# Mutating a minibinder against a RinA family phage regulator

The target, a RinA family phage transcriptional regulator from Eubacteriales: MDWKREAVNDLKRFQPQKDSLENIKARIQALKAQYGAIKCSMGDSTPVKGGASRIEDRLLDNIVERQRLTYTYRATERLVELVERGLSGLDERELRILELFYIRGAKGNVERLMEELDLEKTRLYELKDDALYKFTVREYGLPDY

The starting 63-residue minibinder: SREELREVKRELRRIFDELLDENGSKSDEEFDLLAAVLREFLEDADDPEQLRRLFEAVRRRFR

In silico complex, binder last:
Amino acid sequence: MDWKREAVNDLKRFQPQKDSLENIKARIQALKAQYGAIKCSMGDSTPVKGGASRIEDRLLDNIVERQRLTYTYRATERLVELVERGLSGLDERELRILELFYIRGAKGNVERLMEELDLEKTRLYELKDDALYKFTVREYGLPDY
Amino acid sequence: SREELREVKRELRRIFDELLDENGSKSDEEFDLLAAVLREFLEDADDPEQLRRLFEAVRRRFR
């Protein structure tokens, strides 16, 4: 199994997954508000006549969707936490390297890193490989030590 | 009445437990869903007839 490739994929997905957590949380809150609004209309004693769906089915559908989103949130959260665990032991330089290589990869980042860290390209790539290896070991607990 | 509501809640909790047994569900996801439904319905219900209709919807969905 190519654990370094898997670790790189985890880093590349890290920010989108974190953004997804915030989006899912907002959707859950919106559904909670909708649930409350449906409940308030029932309390107003307006009879439901000729509706396509019963109000109770709408309340249930709301709970089902919120629970589905909660499961997605927890699954995504575990993946984010795995990456955070892998990053937790790295120093500031190592984190900056992995950030600009993988988490927020963009054109010109190699040149930016060379300038920020006062490093030649060959040395930068050596440090990147070392940082990635440390990250991979912390993330997956590889026995190669 | 409060007493009637308590009796209806007890009966519906029993029915809910039977639904879990009938389906033979061991999925944590399915159990968490049914527990969430129970919590929402029982905490918010003020009317025994409303509560019964809510659980009827549950039975229709999980048959």
């Amino acid at each position: 199994m190519d654990w370094k490739r898997e670790a790189v994929n985890d880093l590349k997905r890290f920010q989108p997954q974190k953004d997804s957590l915030e989006n899912i949380k907002a959707r859950i809150q919106a559904l909670k508000a909708q649930y409350g609004a449906i409940k308030c209309s029932m309390g107003d004693s307006t009879p439901v006549k000729g509706g396509a769906s019963r109000i109770e089915d709408r309340l249930l559908d709301n709970i089902v969707e919120r629970q589905r989103l909660t499961y997605t949130y927890r699954a995504t959260e575990r993946l984010v936490e795995l990456v955070e665990r892998g990053l937790s032991g790295l120093d500031e330089r190592e984190l900056r390297i992995l950030e600009l290589f993988y988490i927020r990869g963009a054109k010109g980042n190699v040149e930016r890193l060379m300038e920020e860290l006062d490093l030649e390209k060959t040395r930068l790539y050596e440090l990147k490989d070392d940082a990635l290896y440390k990250f991979t070991v912390r993330e997956y607990g590889l026995p190669d030590y | 009445s409060r007493e009637e509501l308590r009796e209806v809640k007890r009966e519906l909790r029993r029915i809910f437990d039977e639904l879990l047994d009938e389906n033979g569900s061991k999925s944590d996801e399915e159990f968490d869903l049914l527990a969430a439904v129970l919590r929402e319905f029982l905490e918010d219900a003020d009317d025994p007839e409303q509560l019964r209709r809510l659980f009827e919807a549950v039975r229709r969905r999980f048959r």

The target site is helical, with nonpolar L59, L60, I63 and V64 among polar and charged neighbours. The binder faces it with helices 2 and 3. All structures and outcomes here are computed predictions, not measurements. Each step mutates the reference, the best design so far.

## Step 1: F41Q

Binder F41, on helix 2, rests against target L60 and I63. What does glutamine do here?

The modelled interaction gets weaker, and the starting design remains the reference. No reliable binding arrangement emerges, perhaps because a polar amide suits this greasy patch poorly.

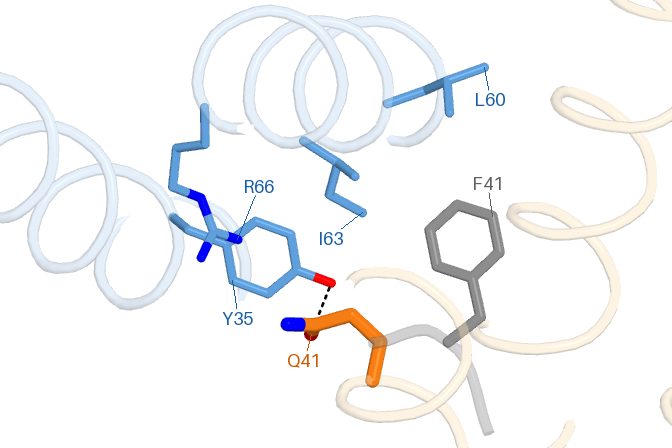
F41Q, with the old side chain gray, the new one orange, and target Y35, L60, I63 and R66 blue. These views use one predicted model apiece and draw its polar contacts as dashes; the text follows the consensus of the predictions, so the two can differ.

## Step 2: L33I, A45I, A57K

Binder L33 contacts target V64 and Q67, loop residue A45 grazes K39, and A57 on helix 3 brushes E56, D57 and L60. How do these mutations fare together?

Predicted affinity is far higher, making this the reference. I33 meets target Q67 and R68, and I45 grazes Y35. K57 hydrogen-bonds to target S53, lies against E56 and forms a salt bridge with D57. Lysine plausibly suits this acidic patch, though the credit cannot yet be divided.

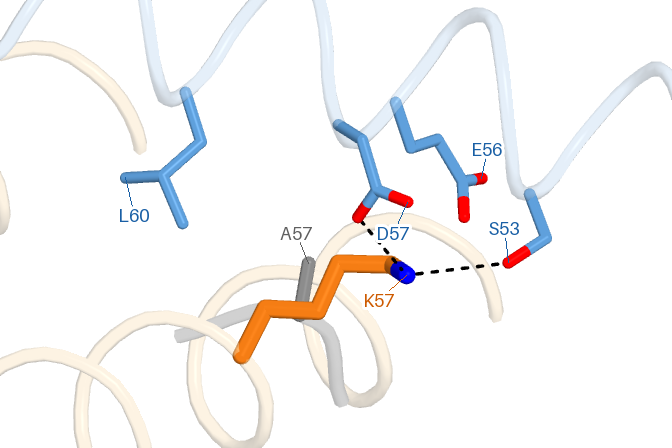
A57K beside target S53, E56, D57 and L60.

## Step 3: D32Q, Q50L, V58A

Binder D32 leans on target Y71, Q50 hydrogen-bonds to E56, and V58 just reaches L60. What follows from replacing all three?

The variant scores above the reference and replaces it. Q32 and A58 keep the old contacts, while L50 lies against target M42 and E56. Leucine beside nonpolar methionine may help, as may a new salt bridge from binder E30 to target R68.

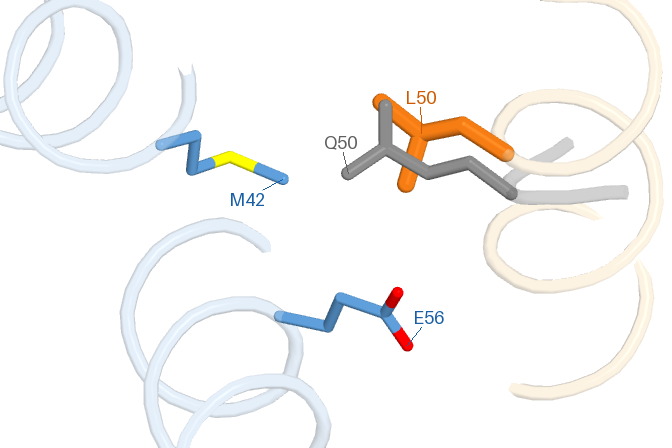
Q50L with target M42 and E56.

## Step 4: E29L, Q32H, L54N

Binder E29 and Q32 touch target Y71, while L54 sits against E56 and L59. Which way does the prediction move?

By the model, this variant is far less likely to bind, and it has no dependable placement. Polar asparagine near target L59 is one possible cause among the three.

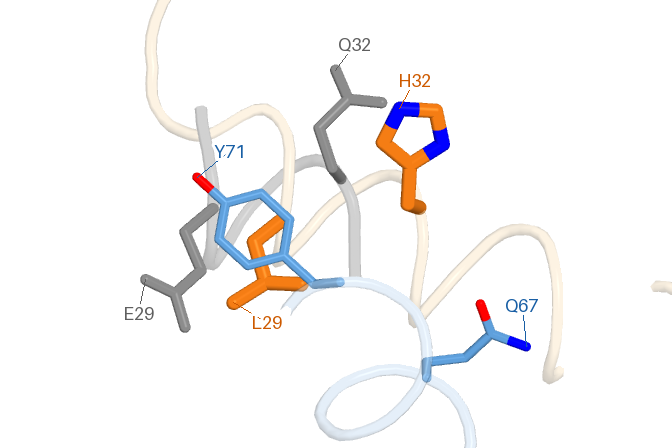
E29L and Q32H near target Q67 and Y71.

## Step 5: K57A

Binder K57 engages target S53, E56 and D57. What happens when it reverts to alanine?

The modelled interaction gets much weaker, and the binder's position becomes uncertain. Alanine offers neither charge nor side-chain hydrogen bonding, which suggests that lysine's polar contacts contribute to the gain in step 2.

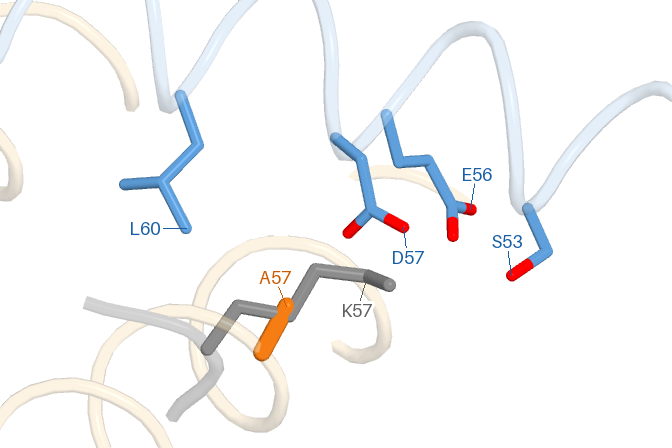
K57A facing target S53, E56, D57 and L60.

## Step 6: A36I

Binder A36, on helix 2, lies against target Q67. How does isoleucine compare?

It scores far below the reference. I36 still touches Q67, but that target residue loses its contact with binder V37 and its hydrogen bond with binder E40. The added bulk probably crowds it.

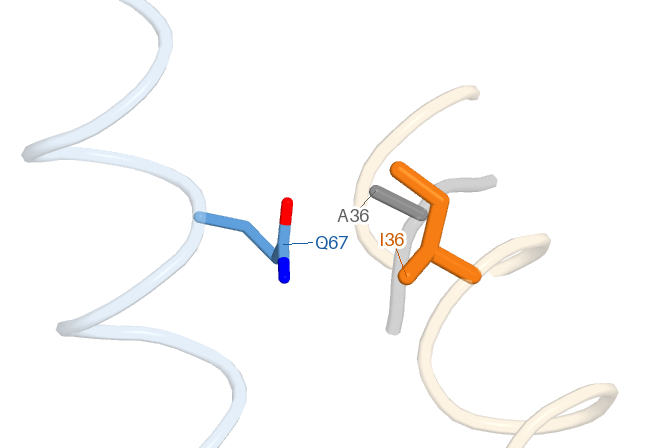
A36I next to target Q67.

## Step 7: F41I

Binder F41 still covers target L60 and I63. What does trading its ring for isoleucine do?

The mutation is predicted to boost binding and joins the reference. I41 only grazes those residues, while binder D44 gains a backbone hydrogen bond to target K39, and binder K57 trades its bond to S53 for a salt bridge with E56. A smaller nonpolar side chain may let the helices settle better.

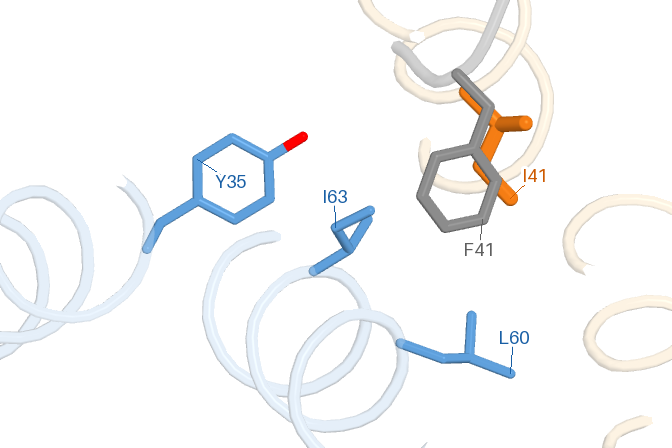
F41I among target Y35, L60 and I63.

## Step 8: E29I, L54W, R61Y

Binder E29 touches target Y71, L54 touches E56, and R61 meets L60 and pairs with D61. How does a more hydrophobic trio perform?

Predicted affinity is lower. I29 keeps Y71, W54 adds target L59 and I63, and Y61 shifts to V64, but binder D44 loses its bonds to Y35 and K39. Bulky tryptophan may displace that end of helix 2.

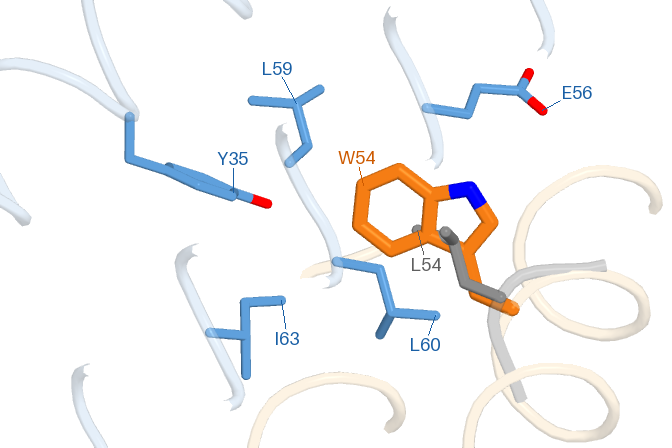
L54W with target Y35, E56, L59, L60 and I63.

## Step 9: E29D, L50I, A58Y

Binder E29 contacts target Y71, L50 contacts M42 and E56, and A58 skims L60. What is the combined effect?

Together the mutations are predicted to diminish binding. D29 stays on Y71, I50 retains only M42, and Y58 spreads over target L60 and V64 as binder F62 loses V64. Crowding by tyrosine or a poorer fit at position 50 could be responsible.

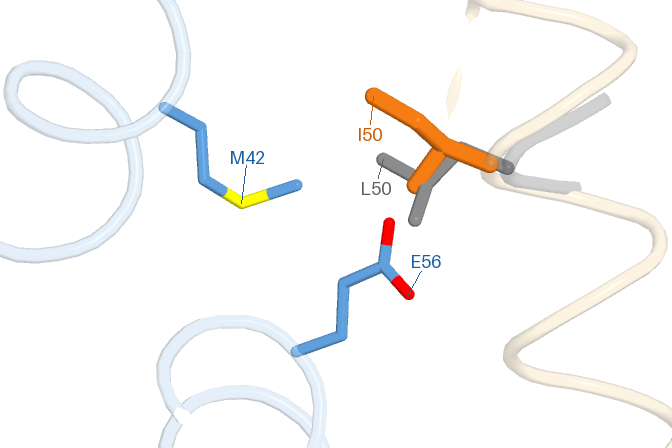
L50I beside target M42 and E56.

## Step 10: I41V

Binder I41 lightly contacts target L60 and I63. Does one carbon fewer matter?

Predicted affinity is about the same, and the reference keeps I41. V41 brushes only I63, while binder A58 closes on target L60. Either branched nonpolar residue appears to fit.

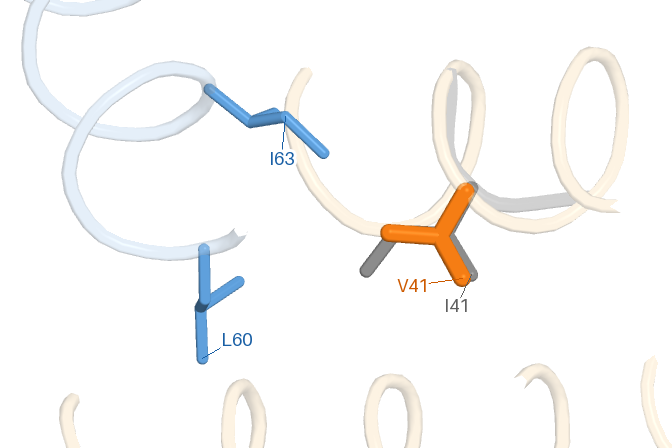
I41V near target L60 and I63.

## Step 11: D28Y, V37A, I45L

Binder D28 has no stable partner, V37 nestles among target I63, V64 and Q67, and I45 skims Y35 and L59. Where does this variant land?

It scores below the reference. Y28 grazes target Y71, L45 meets K39, and A37 holds only V64. Thinner packing at the centre of the site is a plausible cause, though V37A is not tested alone.

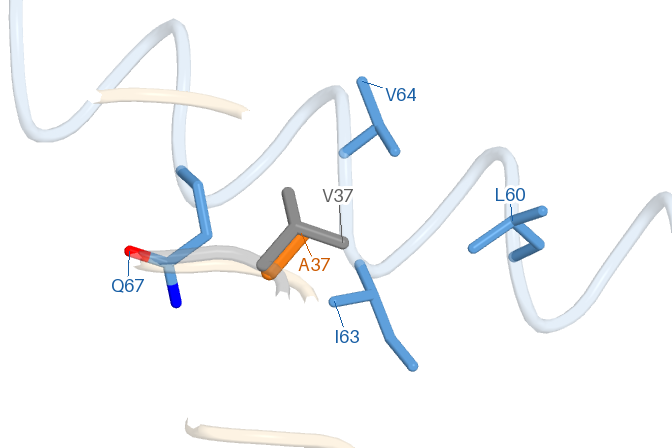
V37A with target L60, I63, V64 and Q67.

## Step 12: I33L, A36L, V37A

Binder I33, A36 and V37 surround target Q67, with I33 also on R68 and Y71, and V37 on I63 and V64. What does redistributing their bulk do?

The modelled interaction gets far weaker. L33 loses Y71, L36 stays on Q67, and A37 scarcely reaches I63 and Q67. As in step 6, a large residue at position 36 may interfere, here alongside reduced packing nearby.

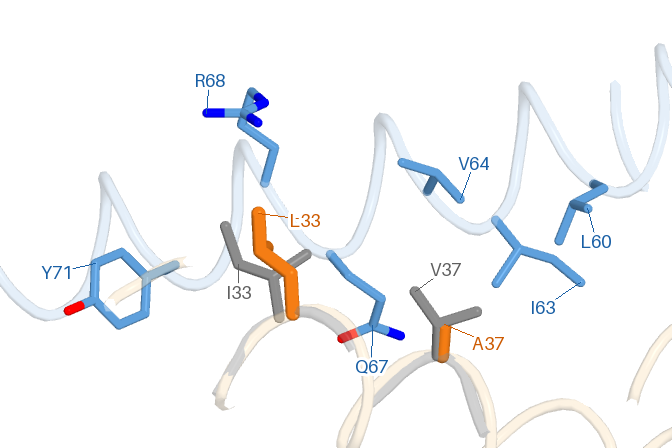
I33L and V37A along target I63, V64, Q67, R68 and Y71.

## Step 13: A58D

Binder A58, on helix 3, makes faint contact with target L60. How does aspartate fare?

Predicted affinity is much lower, and the model cannot place the binder with confidence. Burying a negative charge beside leucine is probably costly.

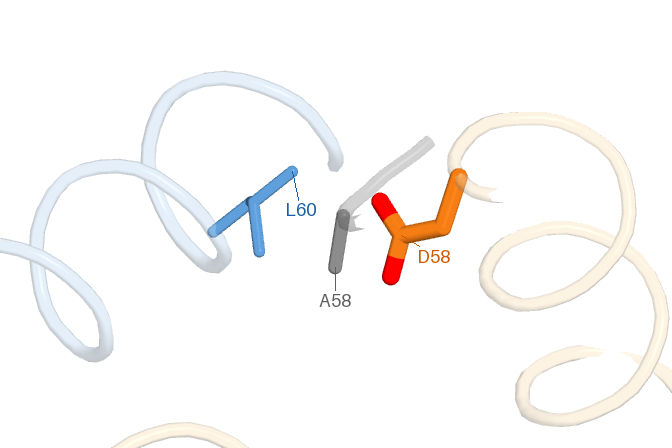
A58D overlaid on the reference pose, beside target L60.

## Step 14: V37D, E40V, L54I

Binder V37 contacts target I63, V64 and Q67. Binder E40 touches I63 and bonds with R66 and Q67, while L54 meets E56. What comes of changing all three?

The model makes binding far less likely and yields no trustworthy complex. Placing a charge against the nonpolar patch and removing the partner of target R66 could both contribute.

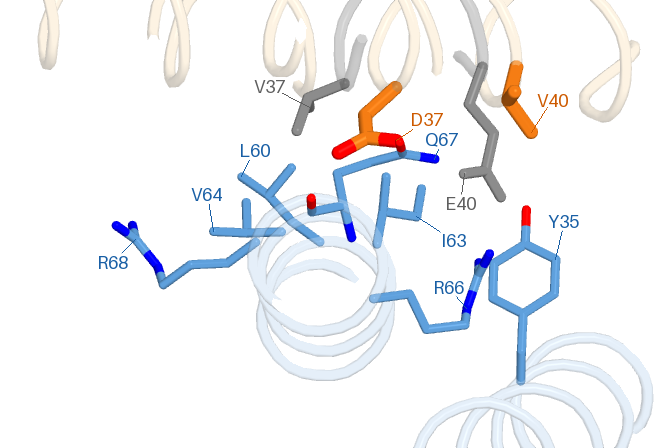
V37D and E40V overlaid on the reference pose, near target I63, V64, R66 and Q67.

## Step 15: R61Y

Binder R61 lies on target L60 and forms a salt bridge with D61. What does tyrosine alone do?

It scores about level with the reference, so R61 stays. Y61 rests on target V64, perhaps offsetting the lost bridge. This points to the other mutations, or the combination, as the problem in step 8.

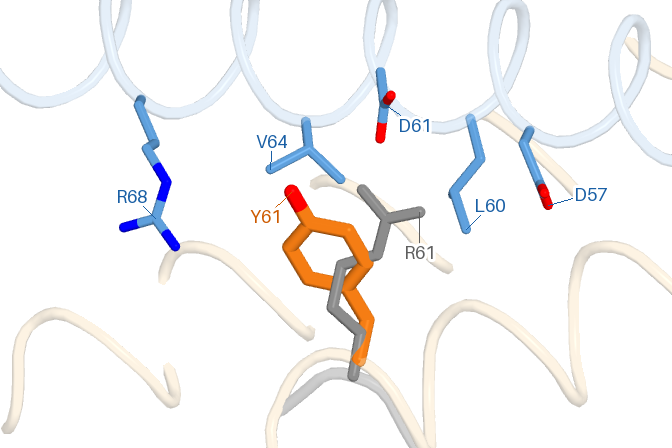
R61Y among target D57, L60, D61, V64 and R68.

## Step 16: E29D, A36T, K57S

Binder E29 touches target Y71, A36 touches Q67, and K57 pairs with E56 and D57. How do three small polar residues compare?

The modelled interaction holds about steady, and the reference stands. D29 and T36 add hydrogen bonds to target Y71 and Q67, respectively, while S57 merely brushes L60. Given step 5, either those bonds compensate for losing lysine or serine is better tolerated than alanine.

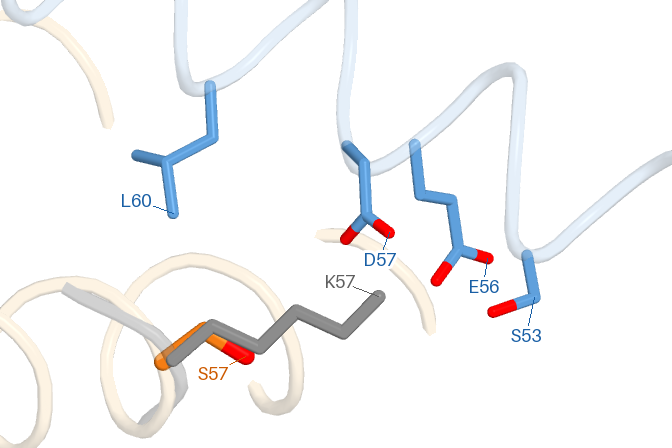
K57S beside target S53, E56, D57 and L60.

## Step 17: S25G, S27G, D44N

Binder loop residues S25 and S27 make no lasting target contact, whereas D44 bonds with target Y35 and K39. Does the prediction shift?

Predicted affinity hardly moves, and the mutations are not kept. G27 grazes target Y71 and N44 grazes K39, suggesting that the bonds of D44 are dispensable.

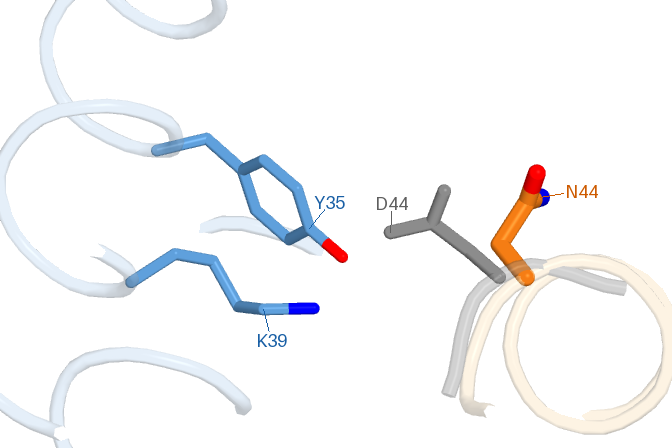
D44N with target Y35 and K39.

## Step 18: E29A, R53K, F62E

Binder E29 meets target Y71, R53 pairs with E56, and F62 leans on V64. What results from this set?

The variant is about as likely to bind, by the model, and the reference is unchanged. A29 still touches Y71 and K53 preserves the salt bridge, while E62 hardly reaches V64. The conserved positive charge may be enough at position 53.

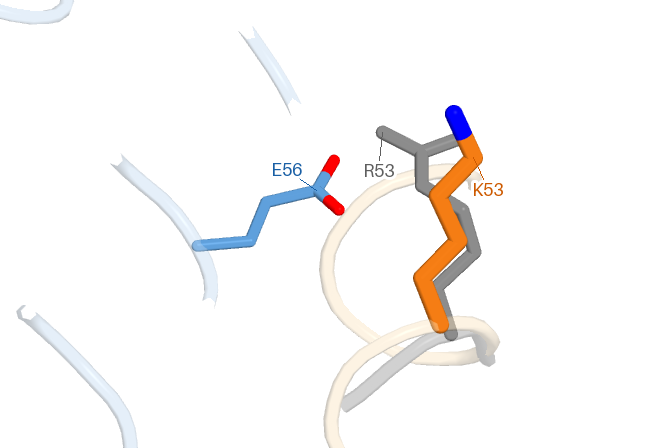
R53K facing target E56.

## Step 19: D44I

Binder D44 hydrogen-bonds to target Y35 and holds K39 through a salt bridge and a backbone hydrogen bond. What if it becomes nonpolar?

The modelled interaction is essentially unchanged, so D44 stays. I44 lies against target Y35, and that nonpolar contact may substitute for the polar bonds.

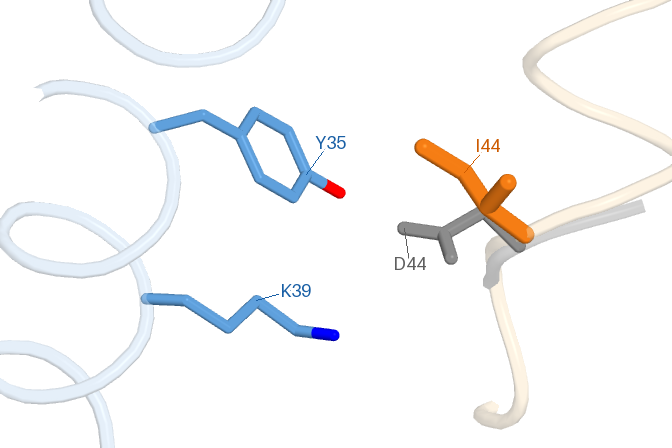
D44I near target Y35 and K39.

## The resulting design

The best design carries D32Q, L33I, F41I, A45I, Q50L, A57K and V58A. Its interface is confidently modelled, and its predicted affinity is far higher than that of the starting design.

Its sequence: SREELREVKRELRRIFDELLDENGSKSDEEFQILAAVLREILEDIDDPELLRRLFEKARRRFR

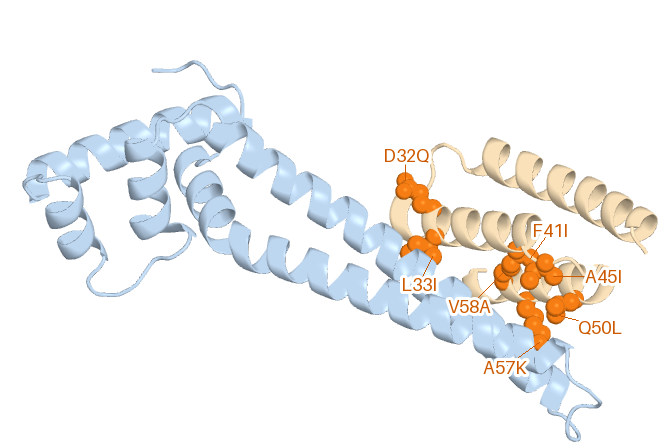
The final complex, with the target pale blue, the binder pale orange, and side chains that differ from the start as orange spheres.

## What this target wants from a binder

On binder helix 2, the predictions favor isoleucine or valine at position 41, near target L60 and I63, and a small residue at 36, against Q67. Nonpolar I33 and V37 cover the target stretch from I63 to Y71, and acidic E40 pairs with target R66, although these three positions are only mutated in combinations.

On helix 3, the favored design sets positive K57, R53 and R61 against target E56, D57 and D61, with L50 on target M42 and a small nonpolar residue at 58. K57 has the clearest support, though serine is tolerated there alongside other mutations. Binder positions 44 and 61 can give up their salt bridges at little predicted cost.

The predictions disfavor glutamine at 41, aspartate at 58, alanine at 57 and bulk at 36. Less directly, they argue against shrinking or charging V37 and against replacing L54.